Biochemist: The target is the ribosomal silencing factor RsfS from Actinomycetota: MLDTKEIVRIATYKAYEKKAENIIVLDLRNLLSITDYFVICEGKNERQVDYISDFIQEKLREKKEKPIGVEGKGKNGWILLDYGSVVIHVFTTEVRDYYQIERLWKDAPQIEWEENPKHKV

The starting nanobody, numbered sequentially, is: EVQLVESGGGLVQPGGSLRLSCTASGMDFTLVFMGWYRQAPGNQRELAATITQKDTTVYADSVKGRFTISRDKNTVYLQMNSLKPEDTAVYYCHLLARAIGRGIGPYWGQGTQVTVSS

This is the structural model for those sequences.
């Protein structure tokens, strides 16, 4: 069972590996009681959103991490992967732009993640 | 299943006011945020106002200062003042929540029509 930071690391690295854009991590520990982090990213189209989501889930499953739930599909423009302490949002750019979900927690600290950890992959 | 029941729409003259309400009920859930998105004919659905479980609010620029979102437990209210014809739309109640037996996911109401015209 992975700790929360490893789930975030896998989610961000694997999203990046599949060319997700605008990947951010919001620290919600002081703002929401039900989770610790949001990972938010986008794909350029509905197929890429499915692909990013499937890849993240595959890699977490290899580490024996099972989601509490998965909601949505690429055709909805928004997939939610709920791992309890981490919730991963995969949007199309269009859907991210009009939901503007990160504005709700604009005061949350953003956690820096390594964009290209080629020495550690 | 989480259910959303909306009320309060209608026809109003420019400059008038309406108050929308939406109650979330059904199975146990933990709120992330709730609020209102709106869709005018021929347009995509857009943000109007949202509020988190800690009562942090976000408004679309086009409604800021005229609309006020508030929450009492699982009921969200949208007070809409100084209404303009441009506010004419179907207003959809929206909830993001973790329900028992499901992960975090979105829920939508059926929508209520707001029409602002002379």

Structural biologist: All structures and outcomes here are computed predictions, with no laboratory measurement behind them.

Biochemist: Does the Q53H, V58Y, G105Y variant gain or lose affinity?

Structural biologist: It loses predicted affinity. In the binder's CDR2, His53 adds hydrogen bonds to target Ser33, while CDR3's Tyr105 meets target Glu71. But Tyr58 loses valine's contact with target Arg103, and binder Phe33 leaves target Ile101. Disturbed packing may outweigh the gains, so the starting design remains our template.

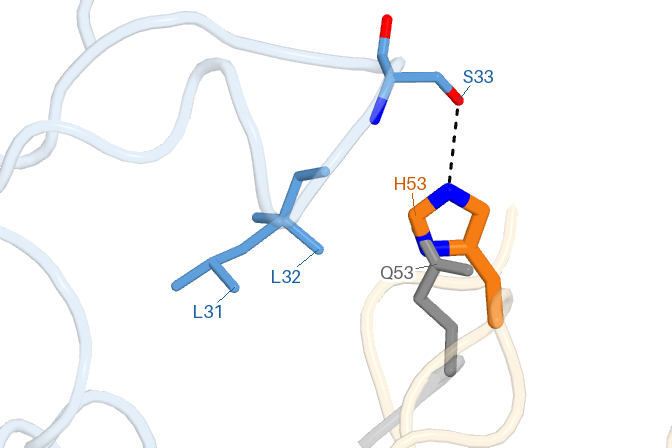
Q53H near target Leu31, Leu32 and Ser33, with the old side chain gray, the new orange and target residues blue. The close-ups each come from a single predicted structure, whose polar contacts are dashed; the text follows the consensus of the predictions, so the two can differ.

Biochemist: Is Y59F, L96Y, G103L a downgrade from the template?

Structural biologist: Yes, a large predicted downgrade, with no reliable binding pose. In the template's CDR3, Leu96 rests against target Trp78, and Gly103 skims target Ile68 and Gly69. Larger side chains may crowd that surface, though no edit can be singled out.

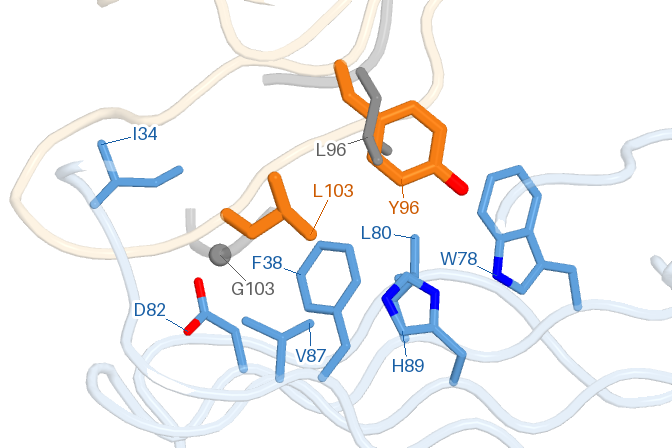
G103L and L96Y overlaid on the template's pose, near target Trp78, Leu80 and Asp82.

Biochemist: Do G103D, G105A and P106E leave binding better or worse?

Structural biologist: Far worse in the model, which cannot place the binder confidently. Binder Pro106, which lay against target Trp78, is replaced, and two acids enter a loop facing target Glu71 and Asp82. Charge repulsion is plausible, as is losing glycine's flexibility.

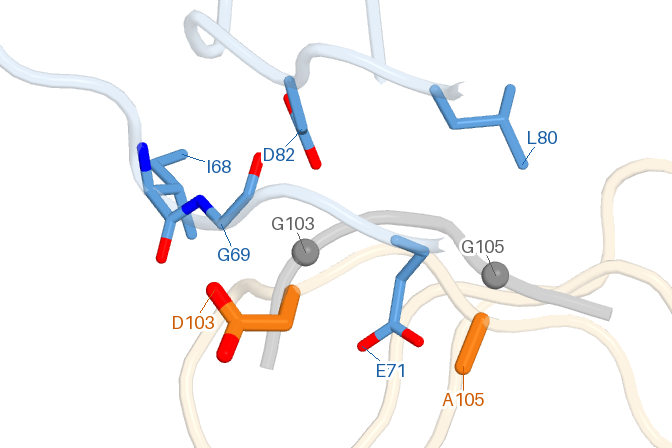
G103D and G105A overlaid on the template's pose, near target Glu71 and Asp82.

Biochemist: Is V32M, Y59R, R98K a weaker or stronger partner?

Structural biologist: Much weaker, the prediction suggests. Binder Lys98 keeps the salt bridge to target Asp82 but loses arginine's hydrogen bonds to the backbone of target Ile34 and Gly84; one amine probably cannot replace a branched guanidinium group. In CDR1, Met32 trades target Leu32 and Trp105 for Phe38, while binder Arg59 drops a backbone hydrogen bond to target Arg103.

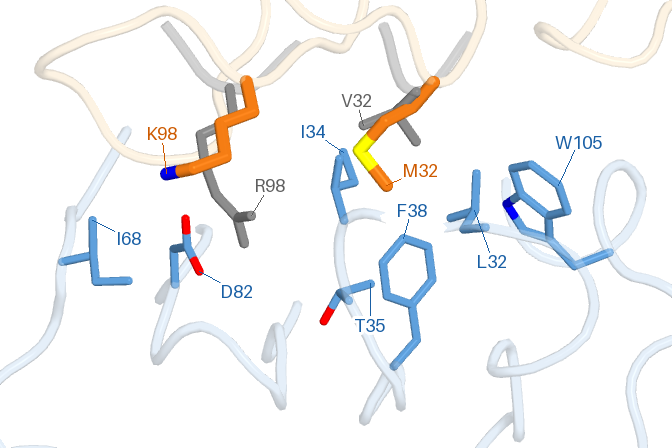
V32M and R98K near target Leu32, Ile34, Asp82 and Trp105.

Biochemist: What do T50I, Q53R and Y59L do to binding?

Structural biologist: They leave predicted binding about unchanged, so the template stays. Binder Ile50 gains contact with target Leu104, and Arg53 lies against target Leu32 as glutamine did. Binder Leu59 loses the backbone hydrogen bond to target Arg103, which is either dispensable or compensated.

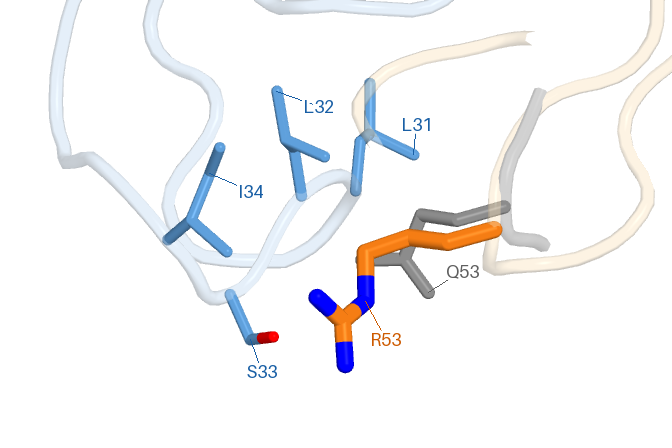
Q53R near target Leu31, Leu32 and Ser33.

Biochemist: Do F33L, T52N and G105K reduce binding?

Structural biologist: No, they increase predicted binding, and this variant becomes the template. Binder Lys105 forms a salt bridge with target Glu71, which glycine only grazed. Binder Leu33 and Asn52 keep their predecessors' contacts around target Leu104 and Trp105, and binder Thr50 now meets that leucine too. Charge pairing is an appealing explanation, but the three edits share the credit.

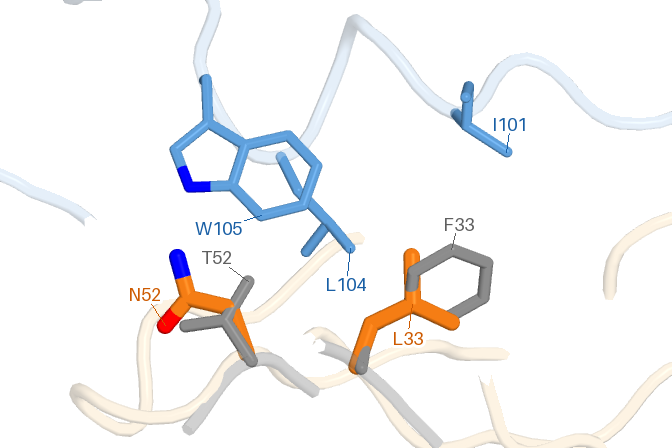
F33L and T52N near target Ile101, Leu104 and Trp105.

Biochemist: Does Q53D gain or lose affinity?

Structural biologist: Neither; predicted affinity holds, and we keep the template. Binder Gln53 hydrogen-bonds to the backbone of target Leu31 and lies against Leu32, whereas the shorter aspartate hardly reaches them. Those contacts apparently contribute little.

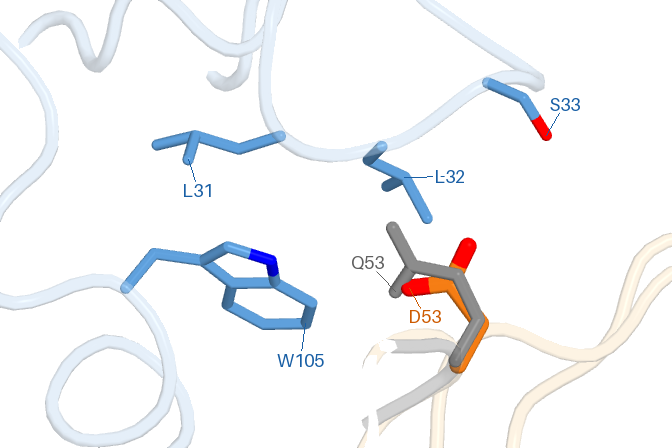
Q53D near target Leu31, Leu32 and Ser33.

Biochemist: Should V32T, T56H, I104A count as a downgrade?

Structural biologist: Yes, a severe one in the model, with no dependable pose. The template's Ile104 covers target Ile34, Leu80 and Val87, a hydrophobic patch alanine is probably too small to fill. Threonine also brings a hydroxyl where binder Val32 met target Leu32 and Trp105. Binder Thr56 had little contact to lose.

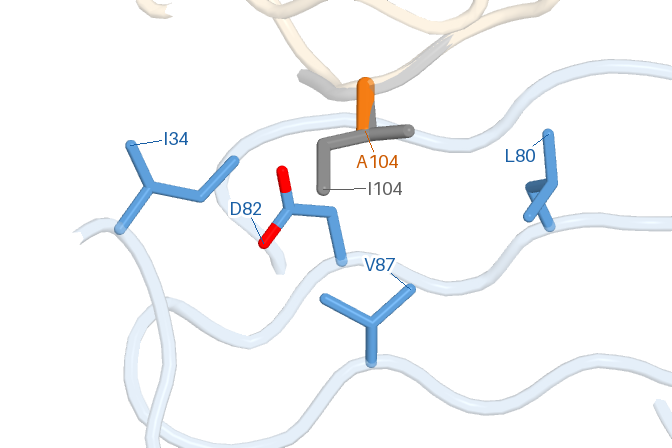
I104A overlaid on the template's pose, near target Ile34, Leu80 and Val87.

Biochemist: Is binding better or worse with L33I, L96P and P106G?

Structural biologist: Predicted to be far worse, again without a trustworthy pose. Binder Leu96 and Pro106 both touched target Trp78, and moving a proline from one position to the other may reshape CDR3. Isoleucine's branching could also alter how binder position 33 fits target Ile101, Leu104 and Trp105.

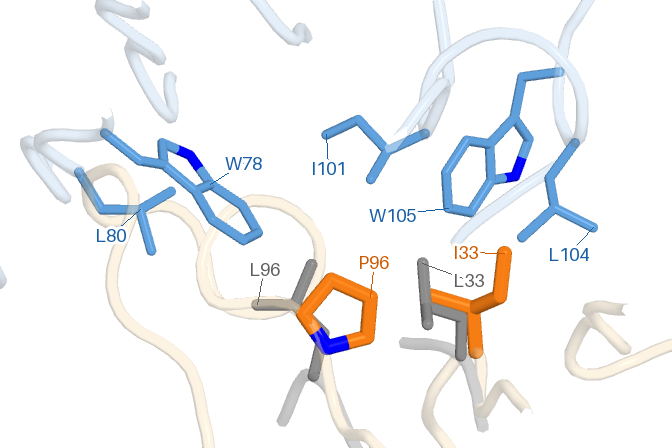
L33I and L96P overlaid on the template's pose, near target Trp78, Ile101 and Trp105.

Biochemist: Does I104D make a weaker or stronger partner?

Structural biologist: Far weaker, it appears from the model, which finds no convincing pose. This single edit shows that binder position 104 matters. Aspartate would bring a negative charge into the hydrophobic patch around target Leu80 and Val87, beside the already negative Asp82.

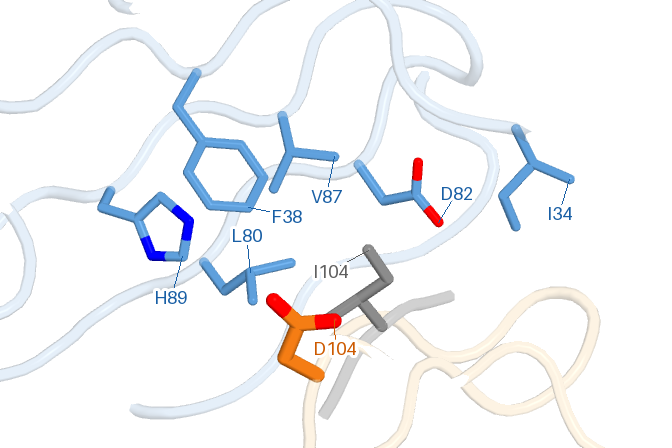
I104D near target Leu80, Asp82 and Val87.

Biochemist: Explain what V58W does to binding.

Structural biologist: It greatly impairs predicted binding. Binder Val58 touches target Arg103 and Leu104, but tryptophan keeps only the arginine. Binder Leu33 also loses target Ile101, and framework Gln44 its hydrogen bond to target Glu94. The bulky ring may push the binder out of position.

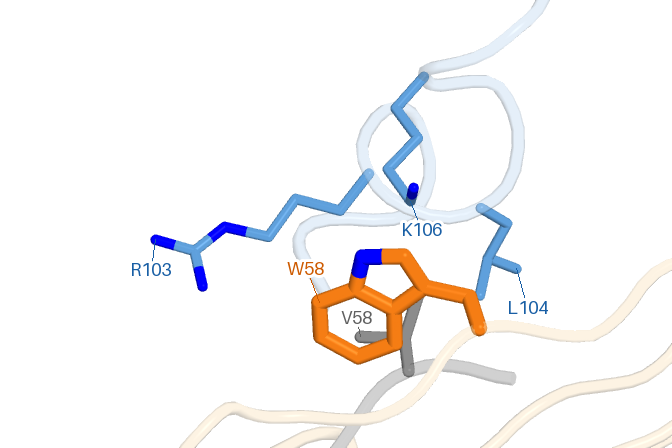
V58W near target Arg103, Leu104 and Lys106.

Biochemist: Does P106N reduce binding?

Structural biologist: No, predicted binding rises, making this the new template. Binder Asn106 keeps proline's contact with target Trp78, gives up Leu80, and adds a backbone hydrogen bond to target Glu71. Proline lacks a backbone NH to donate, which may explain the gain. It comes despite framework Tyr37 and Gln44 losing hydrogen bonds to target Tyr99 and Glu94.

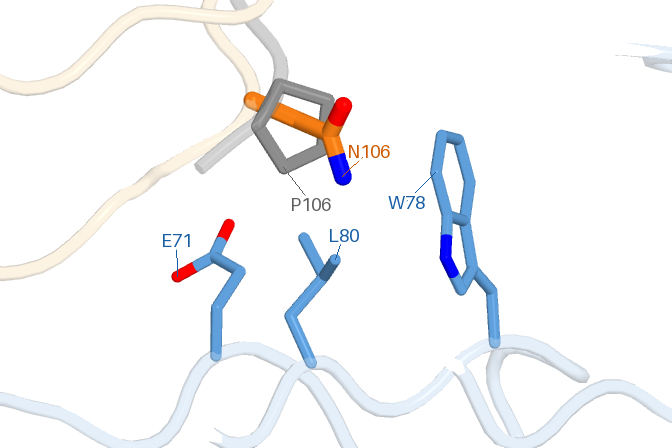
P106N near target Glu71, Trp78 and Leu80.

Biochemist: Does V32I, N52M, V58E gain or lose affinity?

Structural biologist: It loses affinity in the prediction. Binder Glu58 forms salt bridges with target Arg103 and Lys106, and Ile32 keeps valine's contacts. However, Met52 loses asparagine's hydrogen bond to the backbone of target Leu104, and binder Leu33, Leu96 and Ile104 each shed a hydrophobic contact. Exposed charge pairs may not repay those losses.

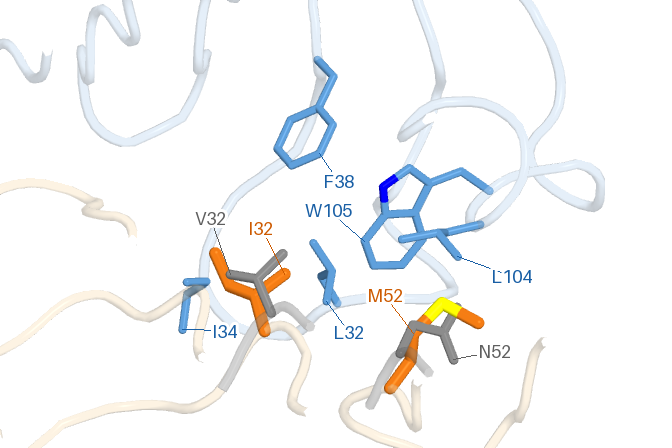
V32I and N52M near target Leu32, Leu104 and Trp105.

Biochemist: Is V32I, L96A, I104T a downgrade?

Structural biologist: Yes, a large computed downgrade. Binder Ala96 no longer reaches target Trp78. Binder Thr104 adds a hydrogen bond to target Asp82 but abandons Leu80 and Val87, while Ile32 keeps valine's contacts. Smaller side chains probably leave the target's hydrophobic strands poorly covered.

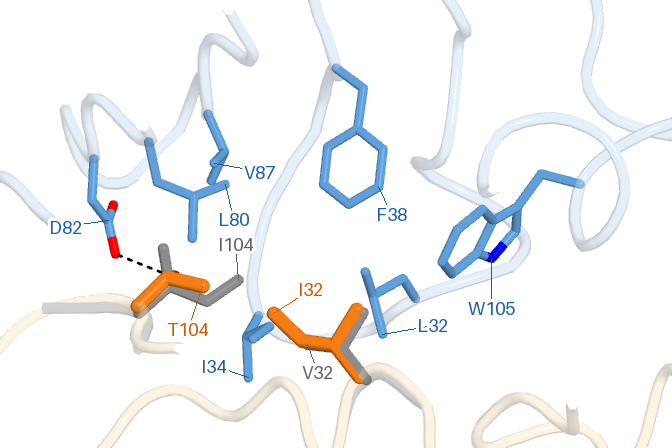
I104T and V32I near target Leu32, Leu80, Asp82 and Val87.

Biochemist: Do L31Y, V32I and G103D leave binding better or worse?

Structural biologist: Worse, as modelled. Binder Tyr31 stays peripheral, Ile32 shifts from target Leu32 to Phe38, and Asp103 presses against target Ile68 and Gly69. Meanwhile binder Leu33 loses target Trp105, and Arg98 its hydrogen bond to target Gly84. The new contacts seem to come at the expense of established ones.

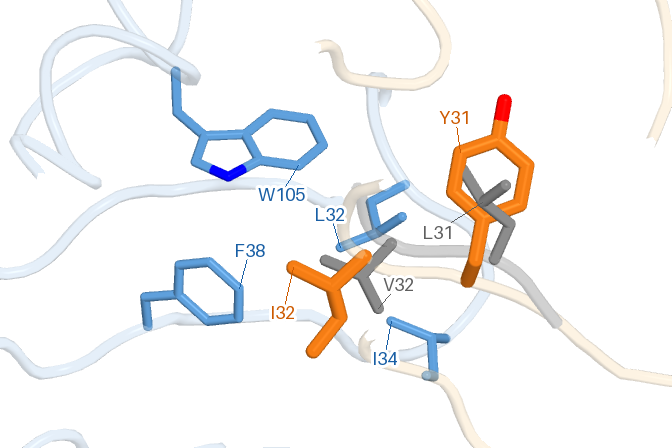
V32I and L31Y near target Leu32, Ile34, Phe38 and Trp105.

Biochemist: Is V58N, A99P, I104M a weaker or stronger partner?

Structural biologist: Stronger, the prediction indicates, so it becomes the template. Binder Asn58 gives up target Leu104, keeps Arg103 and hydrogen-bonds to Gln100. Flexible, hydrophobic Met104 reaches target Phe38 instead of Leu80, retaining Val87 and the backbone hydrogen bond to Asp82. Binder Pro99 makes no lasting contact, though it might stiffen CDR3. Their contributions cannot be separated.

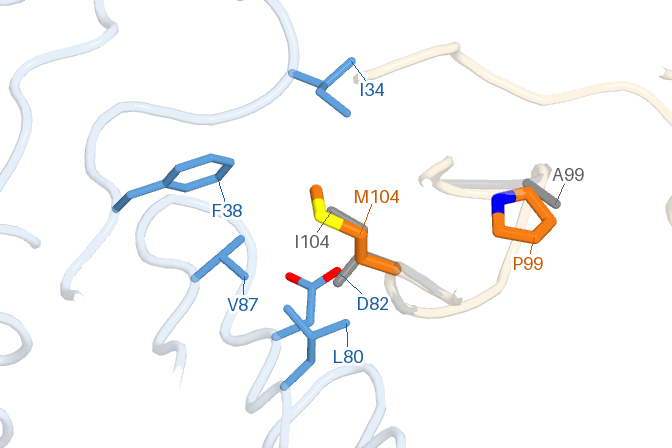
I104M and A99P near target Phe38, Asp82 and Val87.

Biochemist: What does T56F do to binding?

Structural biologist: It leaves computed binding essentially unchanged, and threonine stays. Binder Thr56 rests against target Leu104, whereas phenylalanine only brushes that residue and Asp107. This position probably lies at the rim, where a larger hydrophobic group earns nothing.

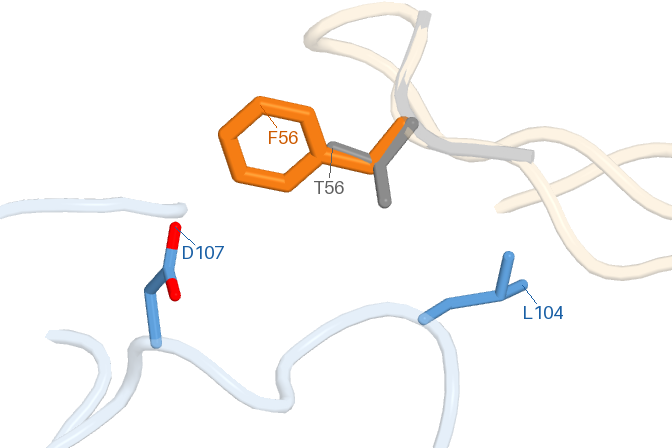
T56F near target Leu104 and Asp107.

Biochemist: Do L31F, I51N and N58H reduce binding?

Structural biologist: Yes, they reduce predicted binding. Local contacts explain little: binder His58 preserves asparagine's contacts with target Gln100 and Arg103, while positions 31 and 51 remain marginal. Farther away, binder Leu96 loses target Trp78, and Asn106 its hydrogen bond to target Glu71, suggesting an indirect shift.

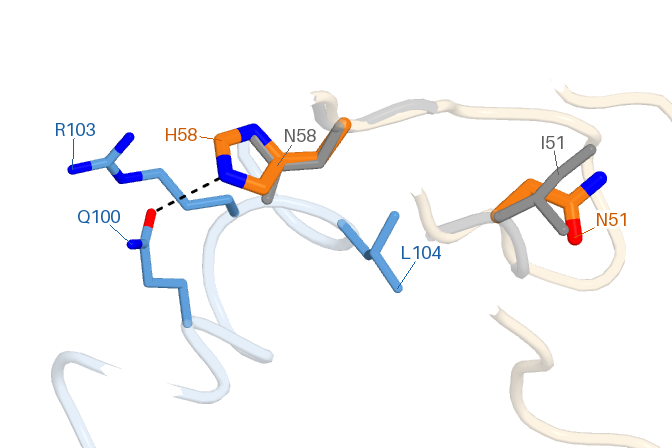
N58H and I51N near target Gln100, Arg103 and Leu104.

Biochemist: Does L96F gain or lose affinity?

Structural biologist: It loses predicted affinity. Binder Phe96 meets target Leu80 and His89 instead of Trp78. Binder Met104 shifts toward target Ile34 and Thr35, and Asn106 loses its hydrogen bond to target Glu71. The ring seems to rearrange CDR3, so being hydrophobic is not enough here.

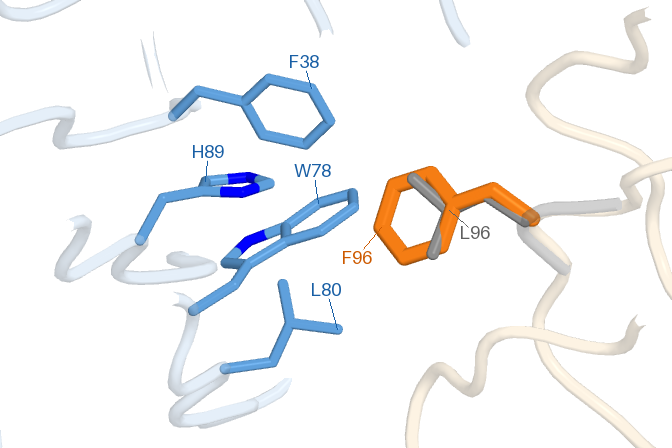
L96F near target Trp78, Leu80 and His89.

Biochemist: Which design is best overall?

Structural biologist: The template carrying F33L, T52N, V58N, A99P, I104M, G105K and P106N. It has a confidently modelled interface and is predicted to bind far better than the start.

Its sequence is: EVQLVESGGGLVQPGGSLRLSCTASGMDFTLVLMGWYRQAPGNQRELAATINQKDTTNYADSVKGRFTISRDKNTVYLQMNSLKPEDTAVYYCHLLARPIGRGMKNYWGQGTQVTVSS

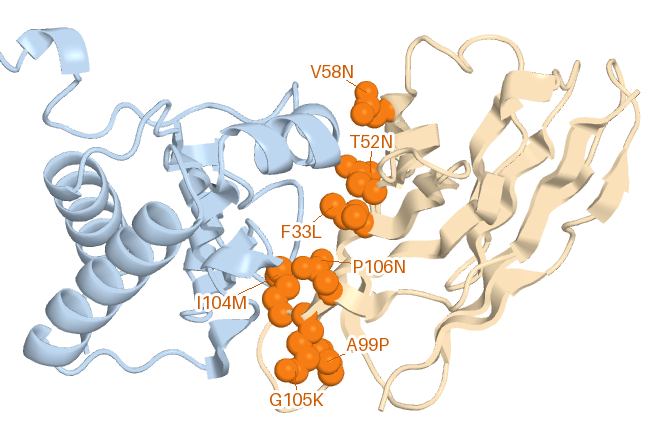
The final complex, with the target pale blue, the binder pale orange and side chains that differ from the start as orange spheres.

Biochemist: What does this target want from a binder?

Structural biologist: In CDR3, the predictions favor methionine or isoleucine at 104 against target Val87, and leucine at 96 against target Trp78. Around them, they favor Arg98 pairing with target Asp82, and Lys105 and the Asn106 backbone engaging target Glu71.

Elsewhere, they favor binder Val32 and Leu33 covering target Trp105 and nearby hydrophobic residues, Asn52 bonding to the backbone of target Leu104, and a compact side chain at 58, such as asparagine reaching target Gln100. Framework Tyr37 and Trp108 rest against target Tyr99 but are untested, while binder positions 53 and 56 look tolerant.

They disfavor aspartate at binder position 104, tryptophan at 58 and phenylalanine at 96. Less certainly, because these edits come in combinations, they argue against shrinking residues 96 or 104, or replacing Val32, Arg98 or Gly103.